# Mutating a minibinder against a bacterial Fido domain-containing protein

Target, a Fido domain-containing protein: MNVSKAGFMFAAAGRVPGLMDELERGSLRQFTPCRFDDDRQQALAMATVHVELLLIHPFREGNGRCARLLATLMGLQAGLPPLEFGGIGGRARQQYIAAVHAGLDRNYGPMAEVFRAVISRTLRAQARSSSS

Starting binder: DDDEDYEVKAAKIIIKLFVSLIKDIPGSELFEVAIKMFVDFLFDQAKDIGDDDENTKEDKEEFYEFLKNRKNLRDYLKEYRKSAQ

Co-folded model of the target and the binder:
């Protein structure tokens, strides 16, 4: 059994290049460029690639920042402002961790819910910054 | 034995992916935001994997100013695709 951070089973290092190729040909080809107008489709697209990258765990450090940037760039392609992840701390962090874990069964619904909240928070923050 | 090779291969794939996404972002404002985030990611990641020298704020700013030009970004992607083969 591979040792993993936060109780997740990560890919063995030797499988990372192959899994990254599979991600590129699969979910990334399917969901990028992110041109969905519907927030549910945007959230599912982001959630799927976000979780898959995290579970591949390609780096010793920085997998979280990498996966968040991936989703943020997809959002920018879809016309969203840069995503604000500030709301996933505390109790929401436990939801986020569980959502990553659900991806082990290819269940991306929980993470899509997290990303719908992230998108909503981002749009509210944008509206607030334009007011005086 | 080849652990660094695997991480470097993954980094090349990730950089190629991010630049591909950024080049298709319409509008200069969102594009420049994306470039800043990408450059910040590169410098943070280089530090964490021990590939960091004493990079300065000036080095980061210079690279950001370079990549803000869409032609330079496209050239960067071309060079990266060649080196990744």
């Amino acid at each position: 059994m591979n040792v993993s951070k936060a109780g997740f089973m990560f890919a063995a290092a030797g499988r990372v290049p192959g899994l990254m190729d599979e991600l590129e040909r699969g979910s990334l080809r399917q969901f990028t460029p992110c041109r969905f107008d519907d927030d549910r489709q945007q959230a599912l697209a982001m959630a799927t690639v976000h979780v898959e990258l995290l579970l591949i765990h390609p780096f010793r450090e920085g997998n979280g920042r990498c996966a968040r940037l991936l989703a943020t760039l997809m959002g920018l392609q879809a016309g969203l402002p840069p995503l604000e992840f500030g709301g996933i701390g505390g109790r929401a962090r436990q939801q986020y961790i569980a959502a990553v874990h659900a991806g082990l069964d290819r269940n991306y619904g929980p993470m899509a819910e997290v990303f719908r909240a992230v998108i909503s928070r981002t749009l509210r923050a944008q509206a607030r910054s334009s007011s005086s | 034995d080849d652990d660094e090779d695997y991480e470097v291969k993954a980094a090349k794939i990730i950089i190629k992916l991010f630049v591909s996404l950024i080049k298709d972002i319409p509008g200069s404002e969102l594009f420049e935001v994306a470039i800043k985030m990408f450059v910040d990611f590169l410098f943070d990641q280089a530090k964490d994997i021990g590939d960091d020298d004493e990079n300065t704020k000036e080095d980061k700013e210079e690279f950001y100013e370079f990549l803000k030009n869409r032609k330079n970004l496209r050239d960067y992607l071309k060079e990266y695709r060649k080196s990744a083969q």

All structures and binding effects here come from computation, not measurement.

## Trial 1

How does L21H + L30D + V33A + Q45N compare with the starting binder, our first reference?

Prediction: Predicted affinity is much lower. In binder helix 1, His21 keeps target Leu73 and reaches Leu76, but loses Thr32 and Gln77. In helix 2, Asn45 drops glutamine's hydrogen bonds to target Glu61 and Arg65, while Asp30 and Ala33 make no lasting contact. The binder also shifts, and no single mutation can be blamed.

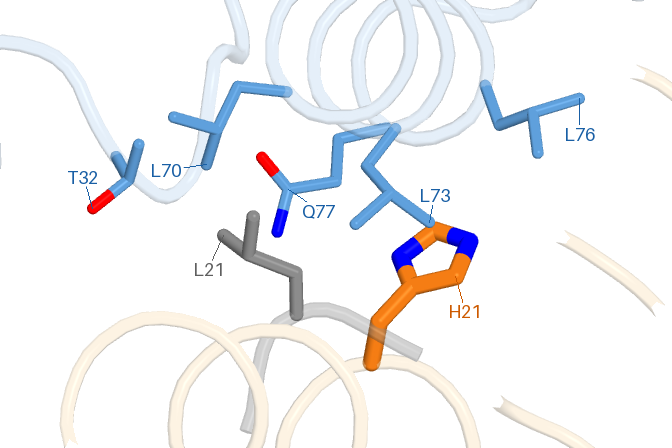
L21H near target Thr32, Leu73 and Gln77, with the old side chain gray, the new one orange and target residues blue. These views use one predicted model apiece and draw its polar contacts as dashes; the description keeps to bonds found in a majority of the models.

## Trial 2

What does F18W do in helix 1?

Prediction: It is predicted to impair binding severely. Binder Phe18 lies against target Cys66, Leu69, Leu70 and Leu73. Tryptophan loses Leu70, suggesting that its larger ring fits this hydrophobic patch poorly.

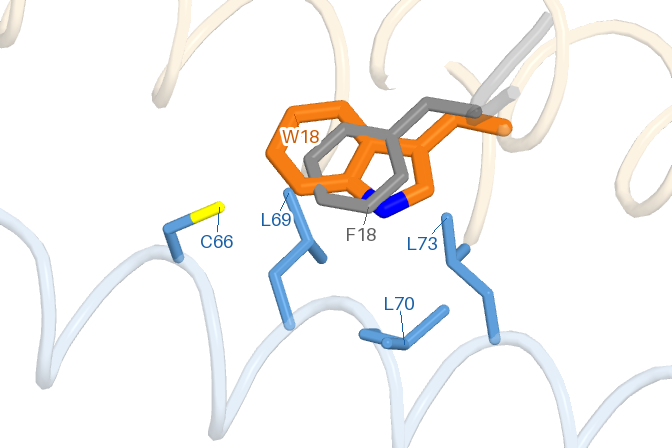
F18W beside target Cys66, Leu69, Leu70 and Leu73.

## Trial 3

What follows from L30Y in helix 2?

Prediction: Predicted binding is essentially unchanged. Binder Leu30 only grazes target Leu76 and Leu80, whereas tyrosine rests on both and on Pro81. The added contact brings no evident benefit, so the reference stays.

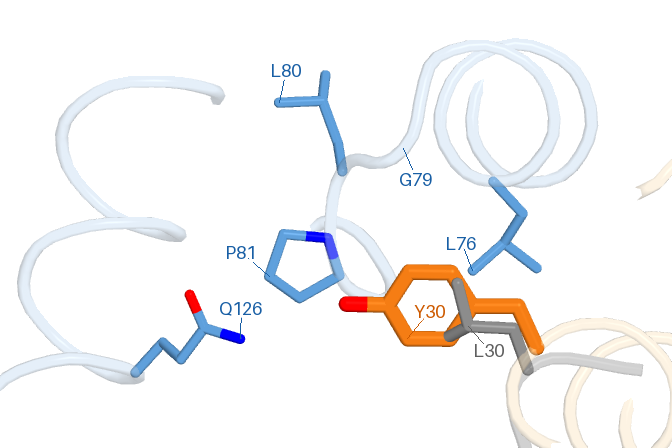
L30Y beside target Leu76, Leu80 and Pro81.

## Trial 4

How does L17I in helix 1 fare?

Prediction: Predicted affinity is higher. The binder side chain keeps target Leu28 and trades Leu70 for Glu24. Isoleucine branches closer to the backbone and may fit this spot better, though the contacts alone do not explain the gain. L17I is carried forward in the new reference.

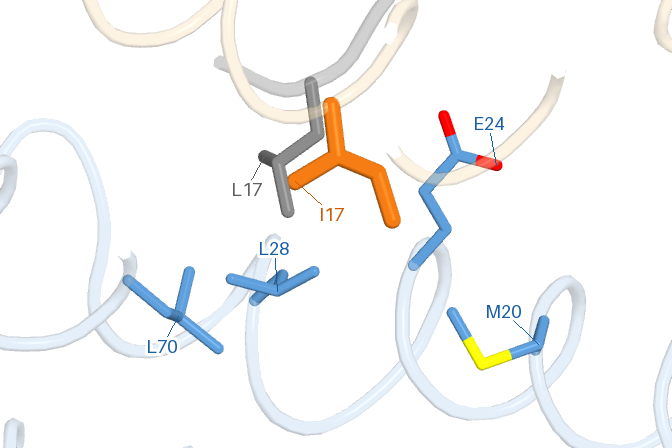
L17I among target Glu24, Leu28 and Leu70.

## Trial 5

What is the effect of Y6E + E7D + L30F + Q45A?

Prediction: Predicted affinity is about the same. In helix 1, Glu6 gives up most of tyrosine's packing on target Ala13, Gly14 and Pro17, while Asp7 retains the salt bridge to target Arg60. Binder Ala45 loses glutamine's hydrogen bonds, but Phe30 spreads across target Leu76, Gly79, Leu80 and Pro81. Gains and losses may cancel, or each may matter little. The reference stays.

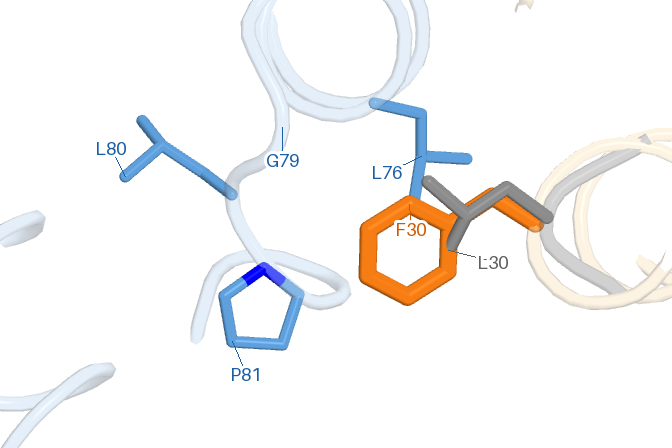
L30F beside target Leu76, Gly79, Leu80 and Pro81.

## Trial 6

What happens with K16L + F18G + F41D + D48E?

Prediction: Predicted binding is greatly reduced. Binder Gly18 has no side chain to fill the hydrophobic patch, and Leu16 cannot keep lysine's salt bridge to target Glu24. In helix 2, Asp41 loses target Cys66 but pairs with Arg65, as does binder Glu48. Stripping out two aromatic rings is a plausible cause, though neither change is isolated.

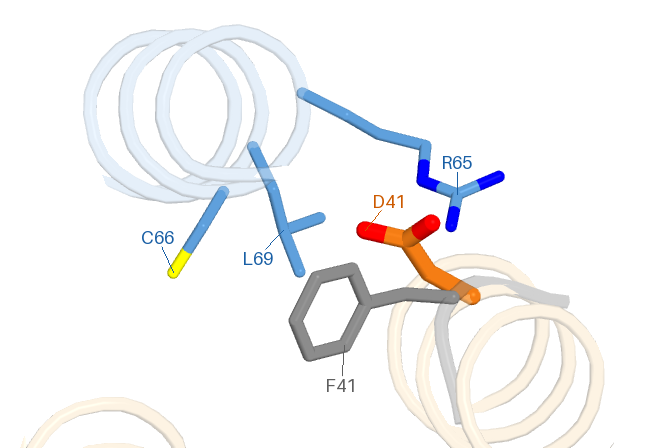
F41D beside target Arg65, Cys66 and Leu69.

## Trial 7

Does L30H alter binding?

Prediction: Predicted affinity holds roughly steady. In the reference, binder Leu30 touches target Gly79, and histidine adds Leu76. This position appears tolerant of different side chains, and the mutation is not kept.

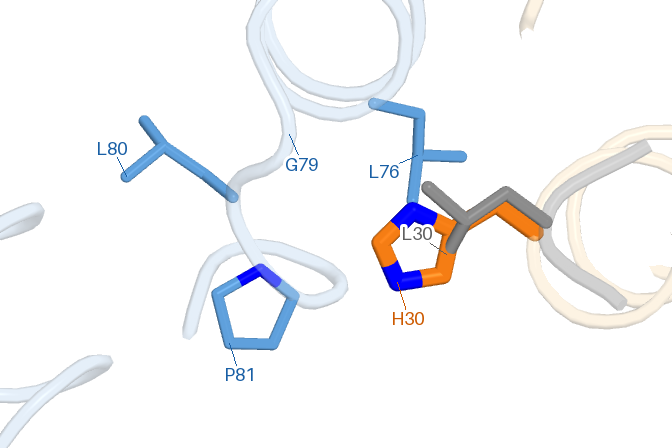
L30H near target Leu76 and Gly79.

## Trial 8

How does Y6W + E7K + A34I + M37F fare?

Prediction: The set is predicted to diminish binding sharply. The binder cannot be placed reliably, so its new contacts are unknown. Lys7 reverses a charge that pairs with target Arg60 in the reference, and may be repelled. In helix 2, Ile34 and Phe37 add bulk where alanine skims target Leu73 and Leu76 and methionine meets Leu69, Thr72 and Pro82.

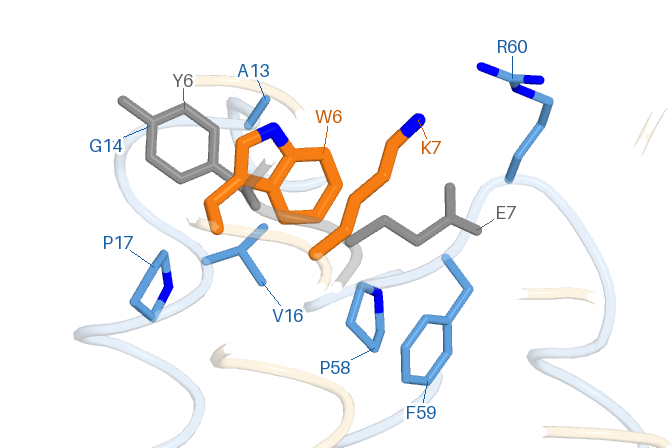
Y6W + E7K with target Ala13, Pro17, Phe59 and Arg60.

## Trial 9

What does A11L + I13M + F18R + D48E do?

Prediction: Predicted affinity is far lower. Binder Arg18 hydrogen-bonds to the backbone of target Cys66 but loses Leu70, and placing a charge among leucines is probably costly. In the same helix, Leu11 stays on target Phe59, and Met13 keeps target Met20 while exchanging Pro17 for Asp21. Binder Glu48 loses the salt bridge to target Arg65, so several changes could contribute.

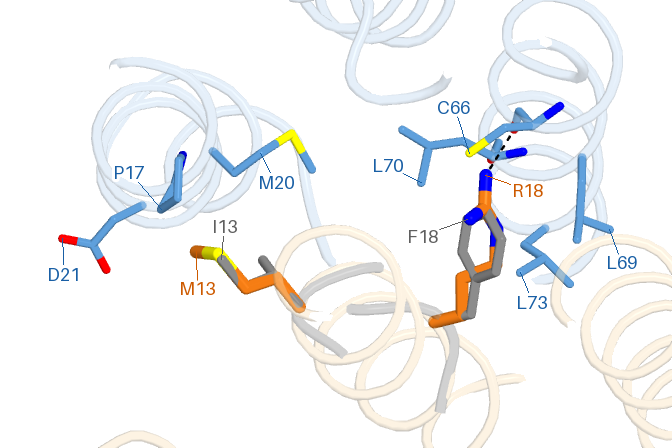
F18R + I13M with target Met20, Asp21, Cys66 and Leu70.

## Trial 10

What comes of L21P?

Prediction: It is predicted to impair binding greatly. Binder Pro21 keeps target Leu73 and the backbone hydrogen bond to Gln77, but trades packing on Thr32 and Gln77 for Leu70. Proline may distort helix 1, consistent with binder Tyr6 and Glu7 also losing contacts.

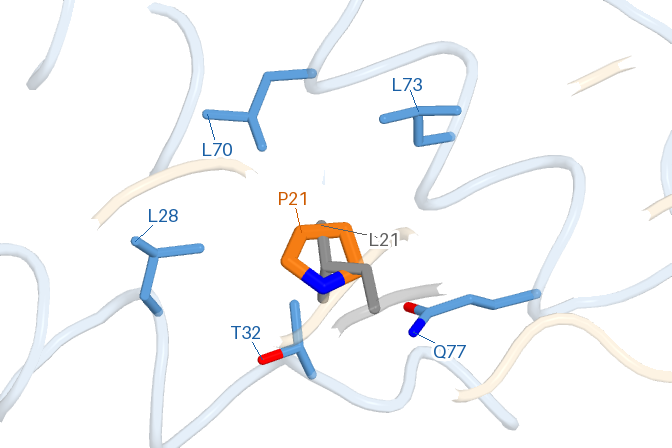
L21P among target Thr32, Leu70, Leu73 and Gln77.

## Trial 11

How does Y6R affect binding?

Prediction: Predicted binding is about unchanged. Binder Arg6 keeps target Ala13 but loses Gly14 and Pro17, suggesting that tyrosine's packing there is dispensable. The reference stays.

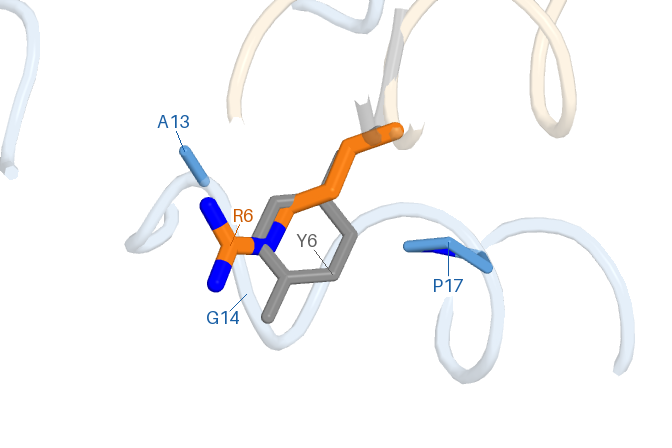
Y6R near target Ala13, Gly14 and Pro17.

## Trial 12

What happens with F18L?

Prediction: Predicted affinity is much lower. Binder Leu18 still meets the three target leucines but misses Cys66, and binder Ile14 loses target Leu53. Hydrophobicity alone seems insufficient here: phenylalanine's size and flat shape probably matter too.

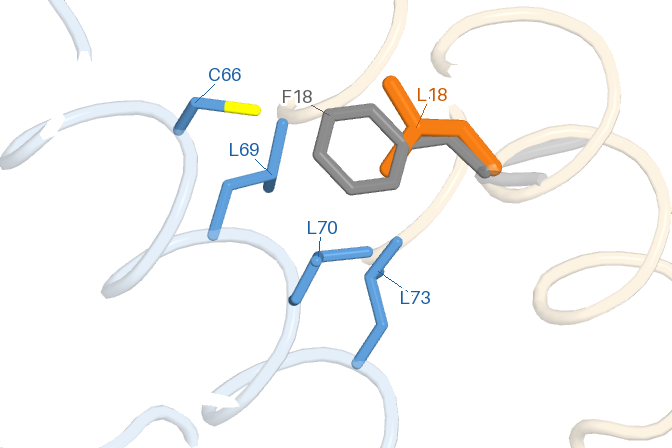
F18L beside target Cys66, Leu69, Leu70 and Leu73.

## Trial 13

What is the effect of Y6R + A10E + A11L + L30Y?

Prediction: The combination is predicted to boost binding. The binder shifts, with helix 1 losing contact with target Pro17 and engaging a target loop more fully. Binder Arg6 hydrogen-bonds to the backbone of target Pro58, Glu10 lies against target Pro58 and Phe59, and Leu11 offers Phe59 a larger hydrophobic partner than alanine. Binder Tyr30 covers target Leu76, Gly79, Leu80 and Pro81.

Y6R and L30Y each change little alone, so the gain may come from positions 10 and 11 or from the mutations acting together. All four join L17I in the new reference.

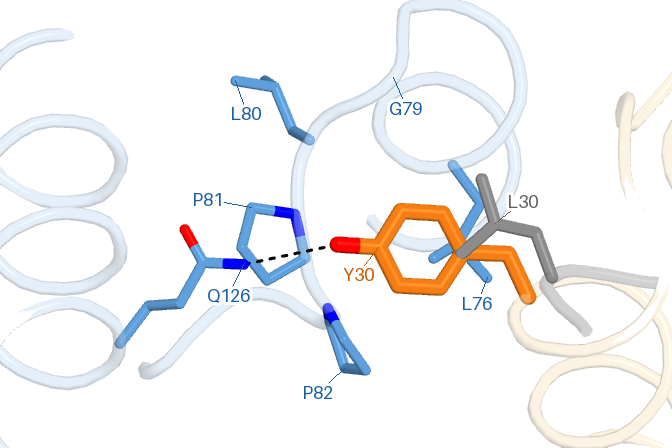
L30Y beside target Leu76, Gly79, Leu80 and Pro81.

## Trial 14

How does E10Y + F18Y + A34V + M37H compare?

Prediction: Predicted binding is reduced. Binder Tyr10 adds contacts with target Ala13, Val16 and Pro17, and Val34 settles on target Leu76. However, His37 loses most of methionine's packing, and Tyr18 replaces packing on target Cys66 with a hydrogen bond to its backbone. Polar groups on this hydrophobic surface may outweigh the gains.

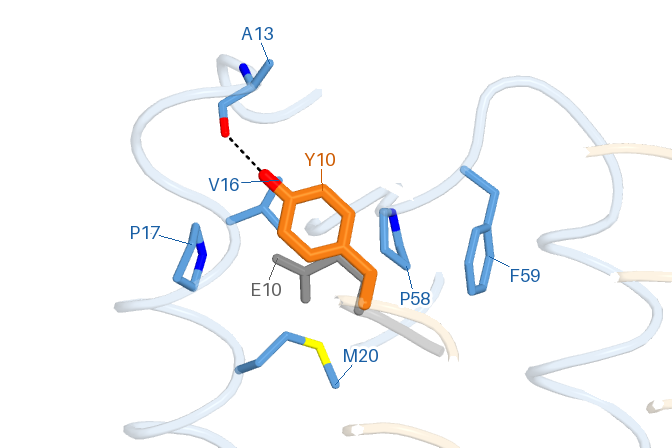
E10Y among target Ala13, Val16, Pro17, Pro58 and Phe59.

## Trial 15

What follows from R6F + E10M + I13W + A34M?

Prediction: Predicted affinity is far lower. Binder Phe6 and Met10 reach target Val16 and Pro17, Trp13 stays on target Met20, and Met34 meets target Thr72, Leu73 and Leu76. But the binder moves, losing the hydrogen bonds from its Arg6 and Glu7 to the target backbone at Pro58 and Arg60. The new hydrophobic side chains may draw helix 1 off that loop.

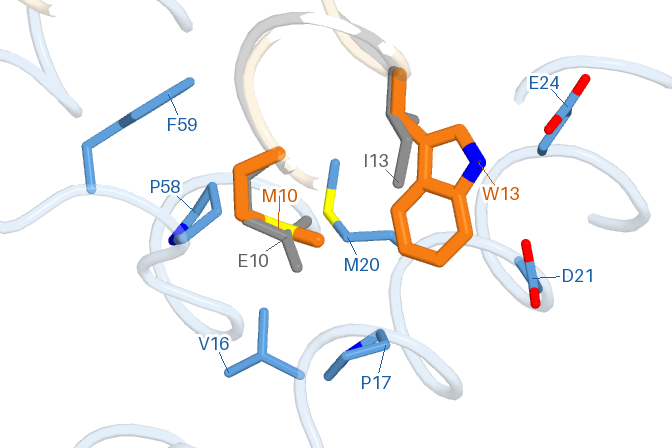
E10M + I13W with target Val16, Pro17, Met20 and Phe59.

## Trial 16

What does E4D + I14E + P26A + Q45H do?

Prediction: These mutations are predicted to diminish binding strongly. In helix 1, Asp4 gains a salt bridge to target Arg60, but Glu14 loses target Met20 and Leu53 and puts a charge beside Phe59 and Cys66. Ala26 in the binder loop lets go of target Gln77, and binder His45 lacks glutamine's hydrogen bonds. Burying Glu14 is a likely penalty, though it is not tested alone.

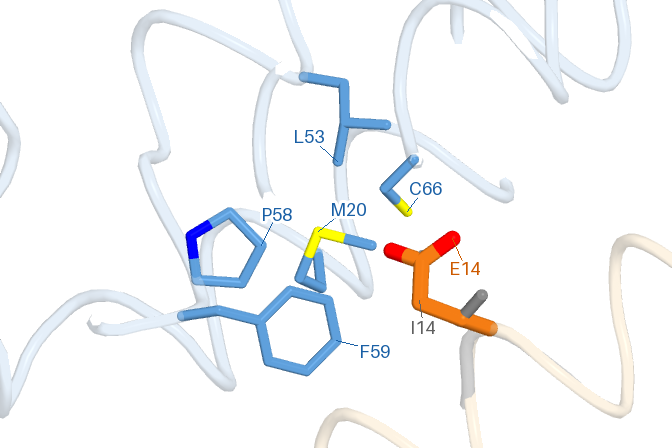
I14E among target Met20, Leu53, Phe59 and Cys66.

## Trial 17

How does L21H fare alone?

Prediction: Predicted affinity is lower. Binder His21 keeps leucine's contacts with target Thr32, Leu73 and Gln77 and adds a hydrogen bond to Thr32, so the contacts do not explain the loss. Shielding a polar ring from water may cost more than that bond returns.

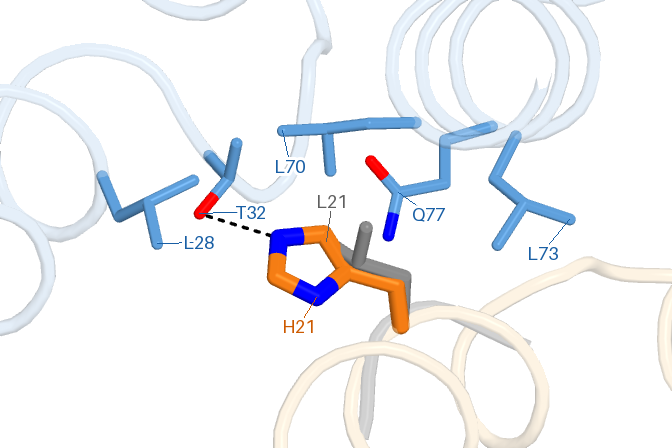
L21H beside target Thr32, Leu73 and Gln77.

## What this target wants

The best design comes from trial 13. It carries Y6R + A10E + A11L + L17I + L30Y and has higher predicted affinity than the starting binder.

Final binder: DDDEDREVKELKIIIKIFVSLIKDIPGSEYFEVAIKMFVDFLFDQAKDIGDDDENTKEDKEEFYEFLKNRKNLRDYLKEYRKSAQ

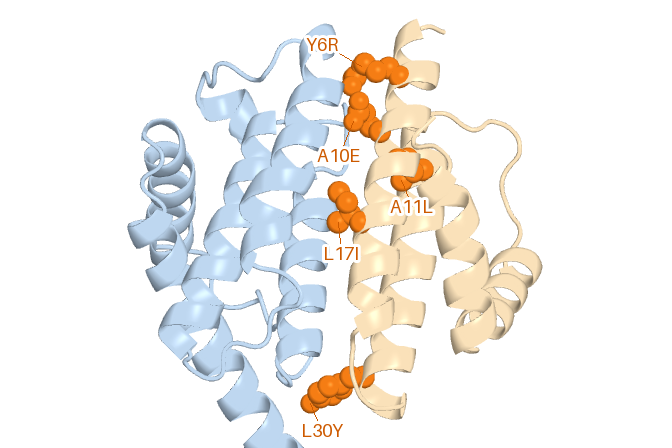
The final complex, with the target pale blue, the binder pale orange and the mutated side chains as orange spheres.

The predictions favor a closely fitted hydrophobic center. The clearest preference is for binder Phe18 against target Cys66, Leu69, Leu70 and Leu73, where both tryptophan and leucine fare much worse. Single mutations also favor isoleucine at binder position 17 and leucine at 21. Binder Ile14, Met37 and Phe41 extend this nonpolar surface, though their evidence comes only from combined mutations.

At the target loop from Pro58 to Arg60, the favored binder combines Arg6, Glu10 and Leu11 with an acidic residue at 7. Binder Lys16 and Asp48 supply opposite charges for target Glu24 and Arg65. Binder positions 6 and 30 tolerate several side chains.

The predictions argue against resizing binder Phe18, placing proline or histidine at 21 and, less directly, putting charges at 14 or 18 or adding bulk that displaces helix 1 from the target loop.